Side-chain preferences of a minibinder directed at a response regulator

The target was a response regulator transcription factor from Pseudomonadota, or possibly one domain of it. The site was a largely helical surface comprising H30, R34 and much of the stretch from residue 97 to 138, including a loop residue, I109, and a strand residue, D110. The starting design, a 70-residue minibinder, faced it with helices 1 and 3.

Target sequence: MNNTRPVIPTVHTVLVIDDIPANFDVAVEHLEARGYRVVIAQDGEEGFQRAVFVQPDLILLDVMLPGQDGFEICRRLKADAKTSGIPVIFMTALSEENDKLAGFKAGGIDYVTKPLCISEVIARVDTHIKLHSMQKQQLTVVKMHT

Starting binder sequence: SPREELAAARREMLAQQRRLVEVLLEQVPDFGEDGEEYRREMLEALARDDITAAMDAVYRYFQRLDEENQ

In silico complex, binder last:
Amino acid sequence: MNNTRPVIPTVHTVLVIDDIPANFDVAVEHLEARGYRVVIAQDGEEGFQRAVFVQPDLILLDVMLPGQDGFEICRRLKADAKTSGIPVIFMTALSEENDKLAGFKAGGIDYVTKPLCISEVIARVDTHIKLHSMQKQQLTVVKMHT
Amino acid sequence: SPREELAAARREMLAQQRRLVEVLLEQVPDFGEDGEEYRREMLEALARDDITAAMDAVYRYFQRLDEENQ
Repeated sequence: MNNTRPVIPTVHTVLVIDDIPANFDVAVEHLEARGYRVVIAQDGEEGFQRAVFVQPDLILLDVMLPGQDGFEICRRLKADAKTSGIPVIFMTALSEENDKLAGFKAGGIDYVTKPLCISEVIARVDTHIKLHSMQKQQLTVVKMHT
Repeated sequence: SPREELAAARREMLAQQRRLVEVLLEQVPDFGEDGEEYRREMLEALARDDITAAMDAVYRYFQRLDEENQ
């Protein structure tokens, strides 16, 4: 039994929406080792519900989900005020320009190609969480000056 | 045409990334001695509208910071 509890959580949360553990298990291990809380959803509806409830700092979203493509899930996330501000990075198959096009129109900010390169995933997750936080601070300052 | 739509969508993503690079440059007042090279790379890349290169410099800057804090 693990008796350790966070006392003051300043932990950033990453939501992974992917139905195939082999695609992301190693990346999750490395994200957790860097101090991220990782939450997993195995389909689009679970992914949306967890995004609303958990309010992750970033979403890694597989383009190929059963019953619904990841671009549709991203459009849904961006259309809902509760989740529209959460950056989305797509996980997609290599060299598919149509996937990249649909991802951009769906509101994704970046992508990584499968099979996942751990150093690339970490770098993009770290960077986009930091840039998103800075962007929110800039918007807060503007609102205070009215 | 599908090719024009792809190009337009790519330009929209790059515009969003450009804005993120600009936010970084605006909000970090001092990149430090080791970070100044990356700041110049970001600015030079933005000046030539090479957002992919600008973002690559951002990734390397943050990666360098992480290595220094280990």

All structures, and all judgements of whether binding rose, fell or held, came from computation rather than measurement. Each candidate carried substitutions in the binder and was built on, and compared with, the running best.

The first candidate, Q16F+Q17R, altered helix 1, where Q16 lay against target I109 and Q17 hydrogen-bonded to that residue's backbone. It was predicted to bind more tightly than the starting design and became the running best. F16 reached target F104 as well as I109, and R17 formed a salt bridge with target D110. Either the added nonpolar contact or the charge pair could have been responsible.

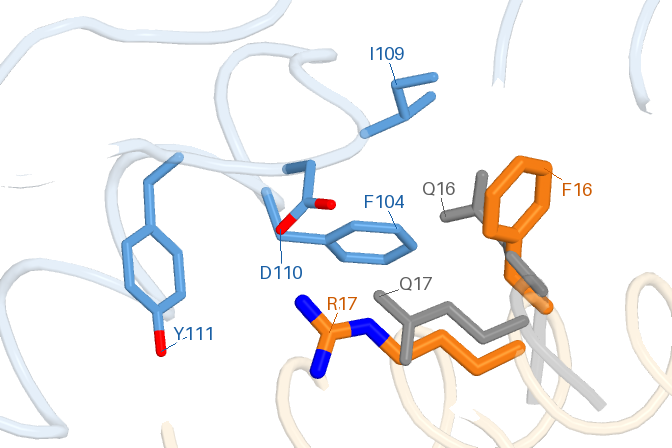
Q16F+Q17R is shown near target F104, I109 and D110, with old side chains in gray, new ones in orange and target residues in blue. Only one of the repeated predictions is pictured each time, with dashes for its possible hydrogen bonds; some don't hold up in repeat predictions, and the text doesn't count them.

A9E+F16I replaced an alanine that grazed target L101 and F104, together with the newly installed phenylalanine. This variant was modelled as a weaker binder and was set aside. E9 formed a salt bridge with target K105, but I16 lost F104 and only brushed I109. The new charge pair may not have compensated for the missing ring.

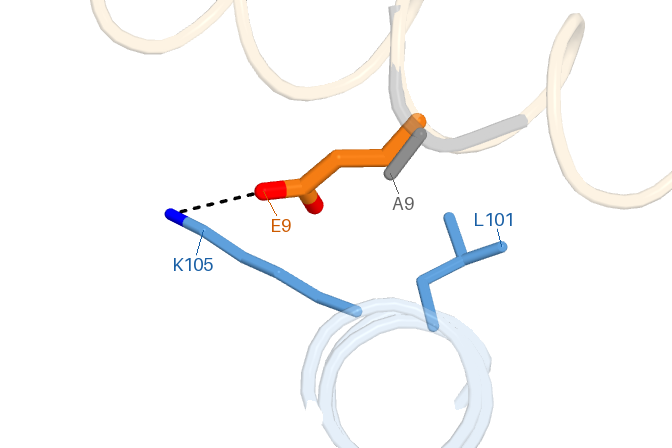
A9E is shown beside target L101 and K105.

F16R+L24F changed the ring lying against target F104 and I109 and a leucine in contact with target L131 and M134. The pair likely loosened binding and was not kept. F24 retained the leucine's partners, whereas R16 made only glancing contacts, and binder M13 lost target L101. A charged side chain plausibly suited the nonpolar patch poorly, although F24 may have contributed.

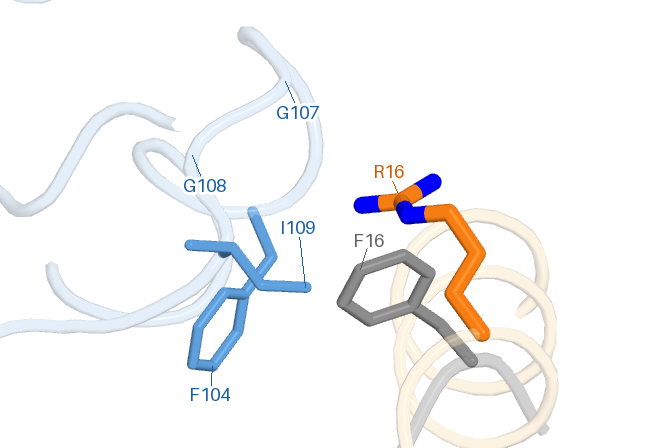
F16R is shown with target F104, G107, G108 and I109.

In L6I+V23Q, the original leucine rested on target N98 and L101, and the valine on target M134 and Q135. Predicted binding was on par with the running best, which stayed in place. I6 made lighter contact. Q23 gave up M134 but hydrogen-bonded to target Q135 and Q138, while binder E26 lost its bond to Q138. Gains and losses may have cancelled.

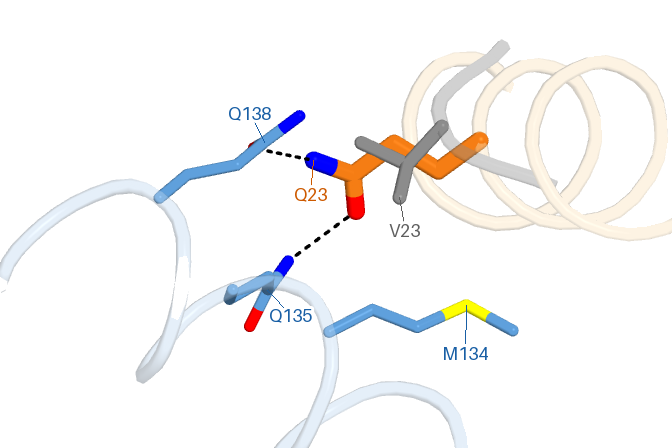
V23Q is shown with target M134, Q135 and Q138.

Q63L replaced a helix 3 glutamine that lay against target A123. The variant was computed to be a stronger binder and was carried forward. L63 only skimmed target S119 and A123, so the contacts offered no clear explanation. Leucine's high helix propensity may have played a part.

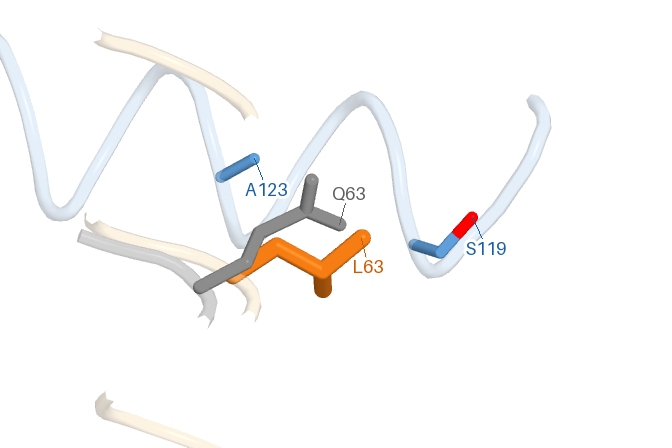
Q63L is shown near target S119 and A123.

V23R returned to the valine beside target M134 and Q135. It likely made the binder looser and was dropped. R23 kept only Q135, the pose shifted, and binder E26 again lost its bond to target Q138. Like glutamine, arginine gave up M134, but it formed no compensating hydrogen bonds, which might explain the difference.

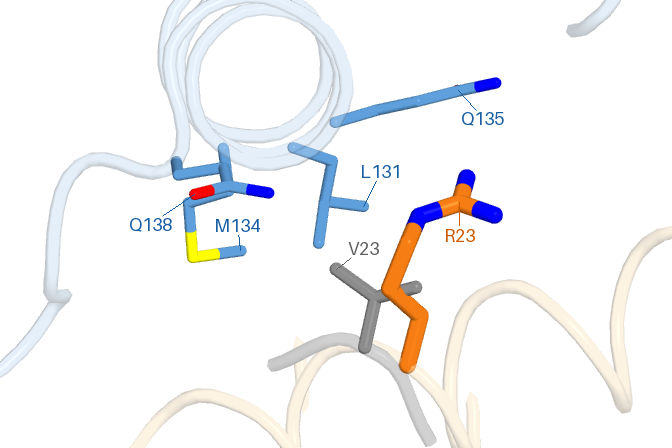
V23R is shown among target L131, M134, Q135 and Q138.

A9I enlarged an alanine that, in the running best, contacted target K105. Binding was predicted to tighten, and the substitution was retained. I9 touched both L101 and K105 of the target, probably filling space between the leucine and the aliphatic part of the lysine that a methyl group could not.

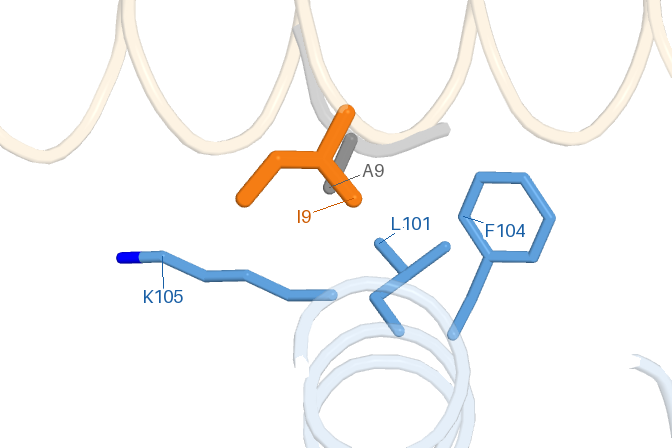
A9I is shown with target L101, F104 and K105.

V58N altered a helix 3 valine in marginal contact with target T127 and L131. The candidate was modelled as a far weaker binder and was discarded. It could not be placed reliably on the target, so its contacts were unknown. Asparagine, polar and poorly suited to helices, may have disturbed the binder's own core.

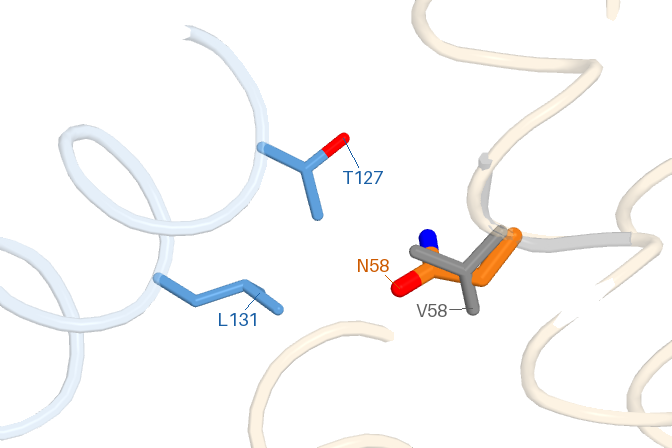
V58N is shown near target T127 and L131, with the variant laid onto the earlier design's pose.

F62L replaced a ring that lay across target T127, K130 and L131. It likely made binding much looser and was rejected. L62 kept only T127, and binder L6 lost target L101 at the other end of the site. Leucine, though also hydrophobic, was apparently too small to span this part of the target helix.

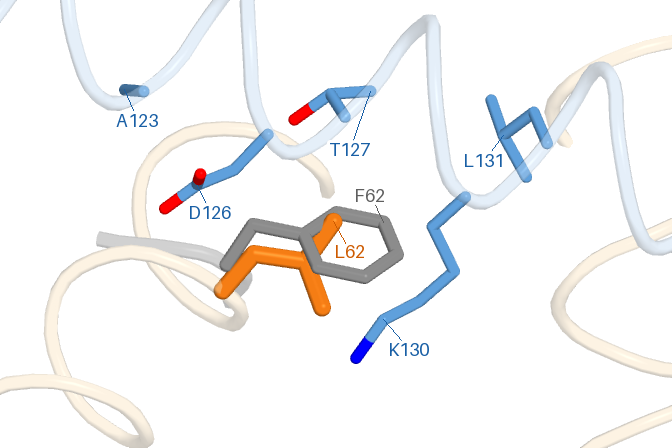
F62L is shown with target D126, T127, K130 and L131.

E12D shortened a helix 1 glutamate that scarcely reached target F104. Predicted binding was essentially unchanged, and the running best stood. D12 made the same faint contact and kept the charge, consistent with a peripheral position.

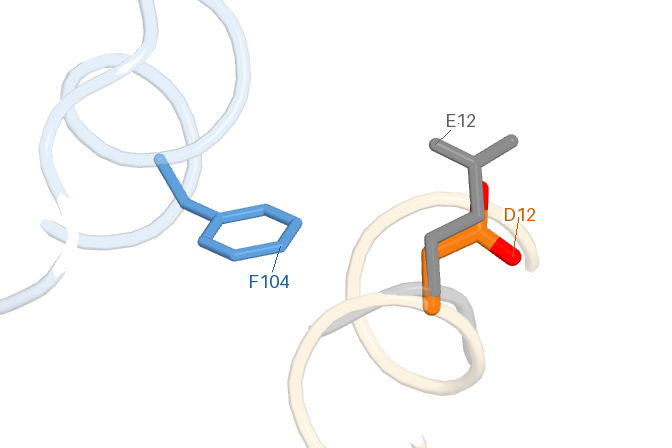
E12D is shown near target F104.

F16Y+L20K added a hydroxyl to the ring against target F104 and I109 and replaced a leucine resting on target L131. The variant was computed to bind more weakly and was not adopted. Y16 kept both partners, and K20 still touched L131 while gaining a hydrogen bond to target Q135. Lost contacts therefore did not explain the result, but partly burying either polar group could have been costly.

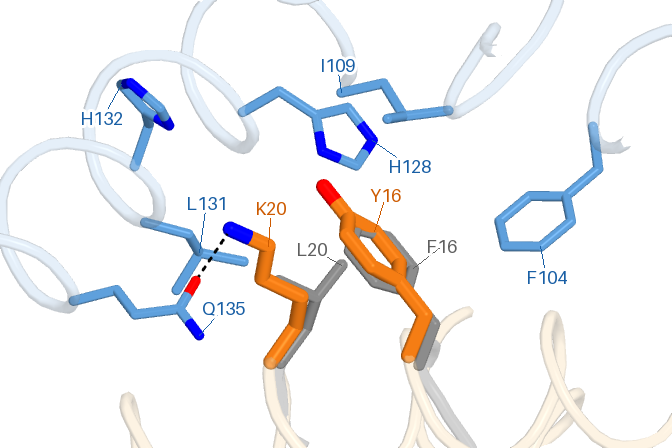
F16Y+L20K is shown with target F104, I109, L131 and Q135.

R17H+D66Y changed residues that formed salt bridges, R17 with target D110 and D66 with target R34. Together they likely tightened binding, and the candidate became the running best. H17 hydrogen-bonded to the backbone of target I109, as the original glutamine had. Y66 lay against target R34 and I122, and binder F62 gained target D126. Broader aromatic contact may have outweighed the exposed charge pairs, though neither substitution was tested alone.

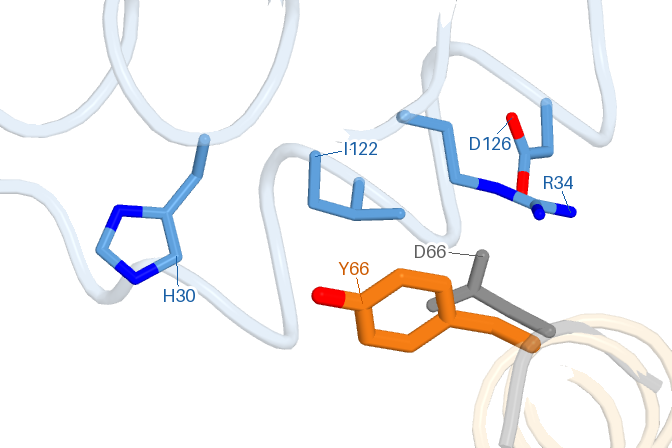
D66Y is shown with target H30, R34, I122 and D126.

M13T replaced a helix 1 methionine in contact with target L101 and F104. Predicted binding was far looser, and the change was abandoned. T13 reached only F104. Its neighbours also changed partners, with binder I9 exchanging L101 for F104 and binder F16 losing F104. The long methionine thus appeared to organize this hydrophobic cluster.

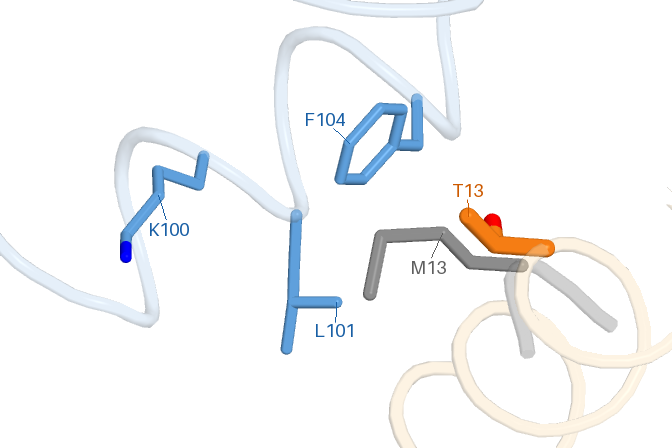
M13T is shown with target K100, L101 and F104.

L63I+Y66E altered the leucine then touching target S119 and the tyrosine against target R34 and I122. This variant was modelled as a weaker binder and was set aside. I63 contacted target A123 instead. E66 restored a salt bridge with R34 but missed I122, and binder F62 lost target D126. This again suggested a preference for a ring at 66, although the β-branched isoleucine could also have strained the helix.

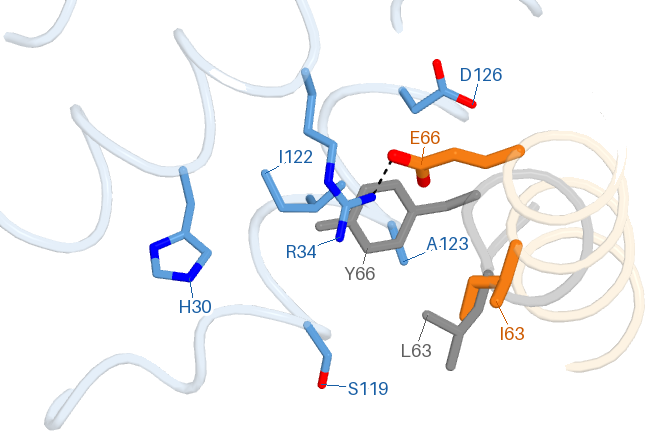
L63I+Y66E is shown with target R34, S119, I122 and A123.

L6Q+F62L changed the leucine against target L101 and the ring now spanning target D126, T127 and K130. The pair likely loosened binding greatly and was not kept. Q6 retained L101 and hydrogen-bonded to target N98, while L62 lost D126 and binder Y66 lost target I122. Since F62L alone had produced a large predicted loss, it was the probable main cause.

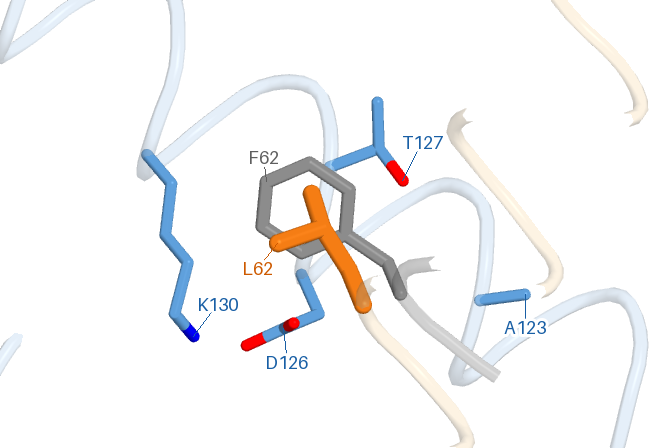
F62L is shown with target A123, D126, T127 and K130.

M13A truncated the methionine against target L101 and F104. Binding was predicted to be looser, and the running best remained. Like threonine, A13 kept F104 but not L101, pointing to a need for length. The loss was smaller than with threonine, perhaps because alanine better supports a helix.

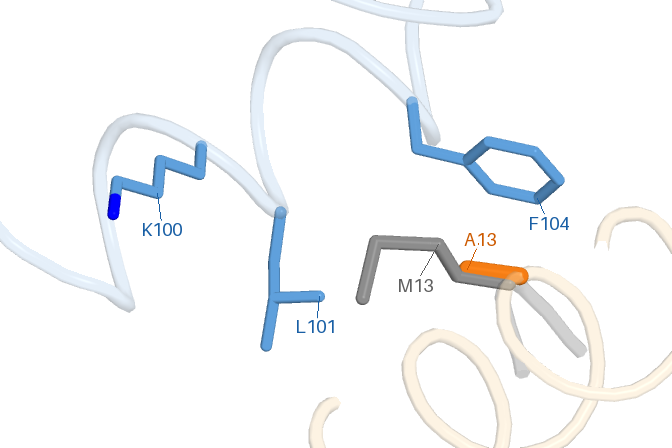
M13A is shown with target K100, L101 and F104.

The best design overall was the one reached with R17H+D66Y. It differed from the start by A9I+Q16F+Q17H+Q63L+D66Y, had a confidently modelled interface and was predicted to bind far better.

Final binder sequence: SPREELAAIRREMLAFHRRLVEVLLEQVPDFGEDGEEYRREMLEALARDDITAAMDAVYRYFLRLYEENQ

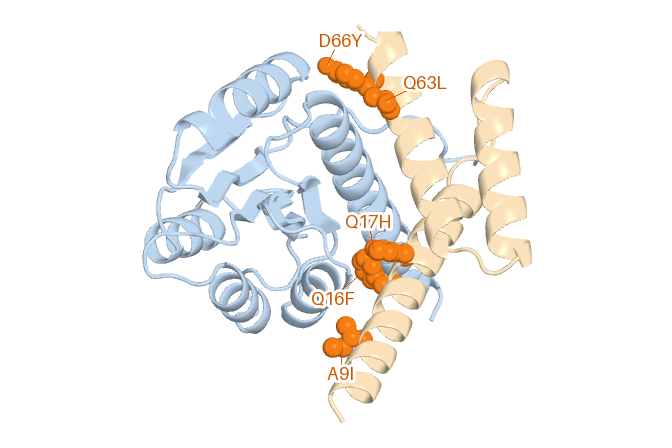
The final complex is shown with the target in pale blue, the binder in pale orange and side chains that differ from the start as orange spheres.

Overall, the predictions favored broad nonpolar contact with this target. On binder helix 1, they favored isoleucine at 9, a long hydrophobic residue at 13 and, on evidence from paired substitutions only, phenylalanine at 16, together covering target L101, F104, K105 and I109. H17 supplied a backbone hydrogen bond, and L20, V23 and L24 covered target L131 and M134. On helix 3, they favored valine at 58, phenylalanine at 62 against target D126 to K130, leucine at 63 and, less certainly, tyrosine at 66 against target R34 and I122. Binder Y59 and the salt bridge from binder E5 to target K105 also featured in the interface but were never varied.

The predictions most clearly disfavored shortening M13, shrinking F62, placing asparagine at 58 and placing arginine at 23. Candidates that gained a salt bridge or hydrogen bond while giving up nonpolar side chains were not predicted to bind better, so such contacts appeared to be poor substitutes for a close hydrophobic fit.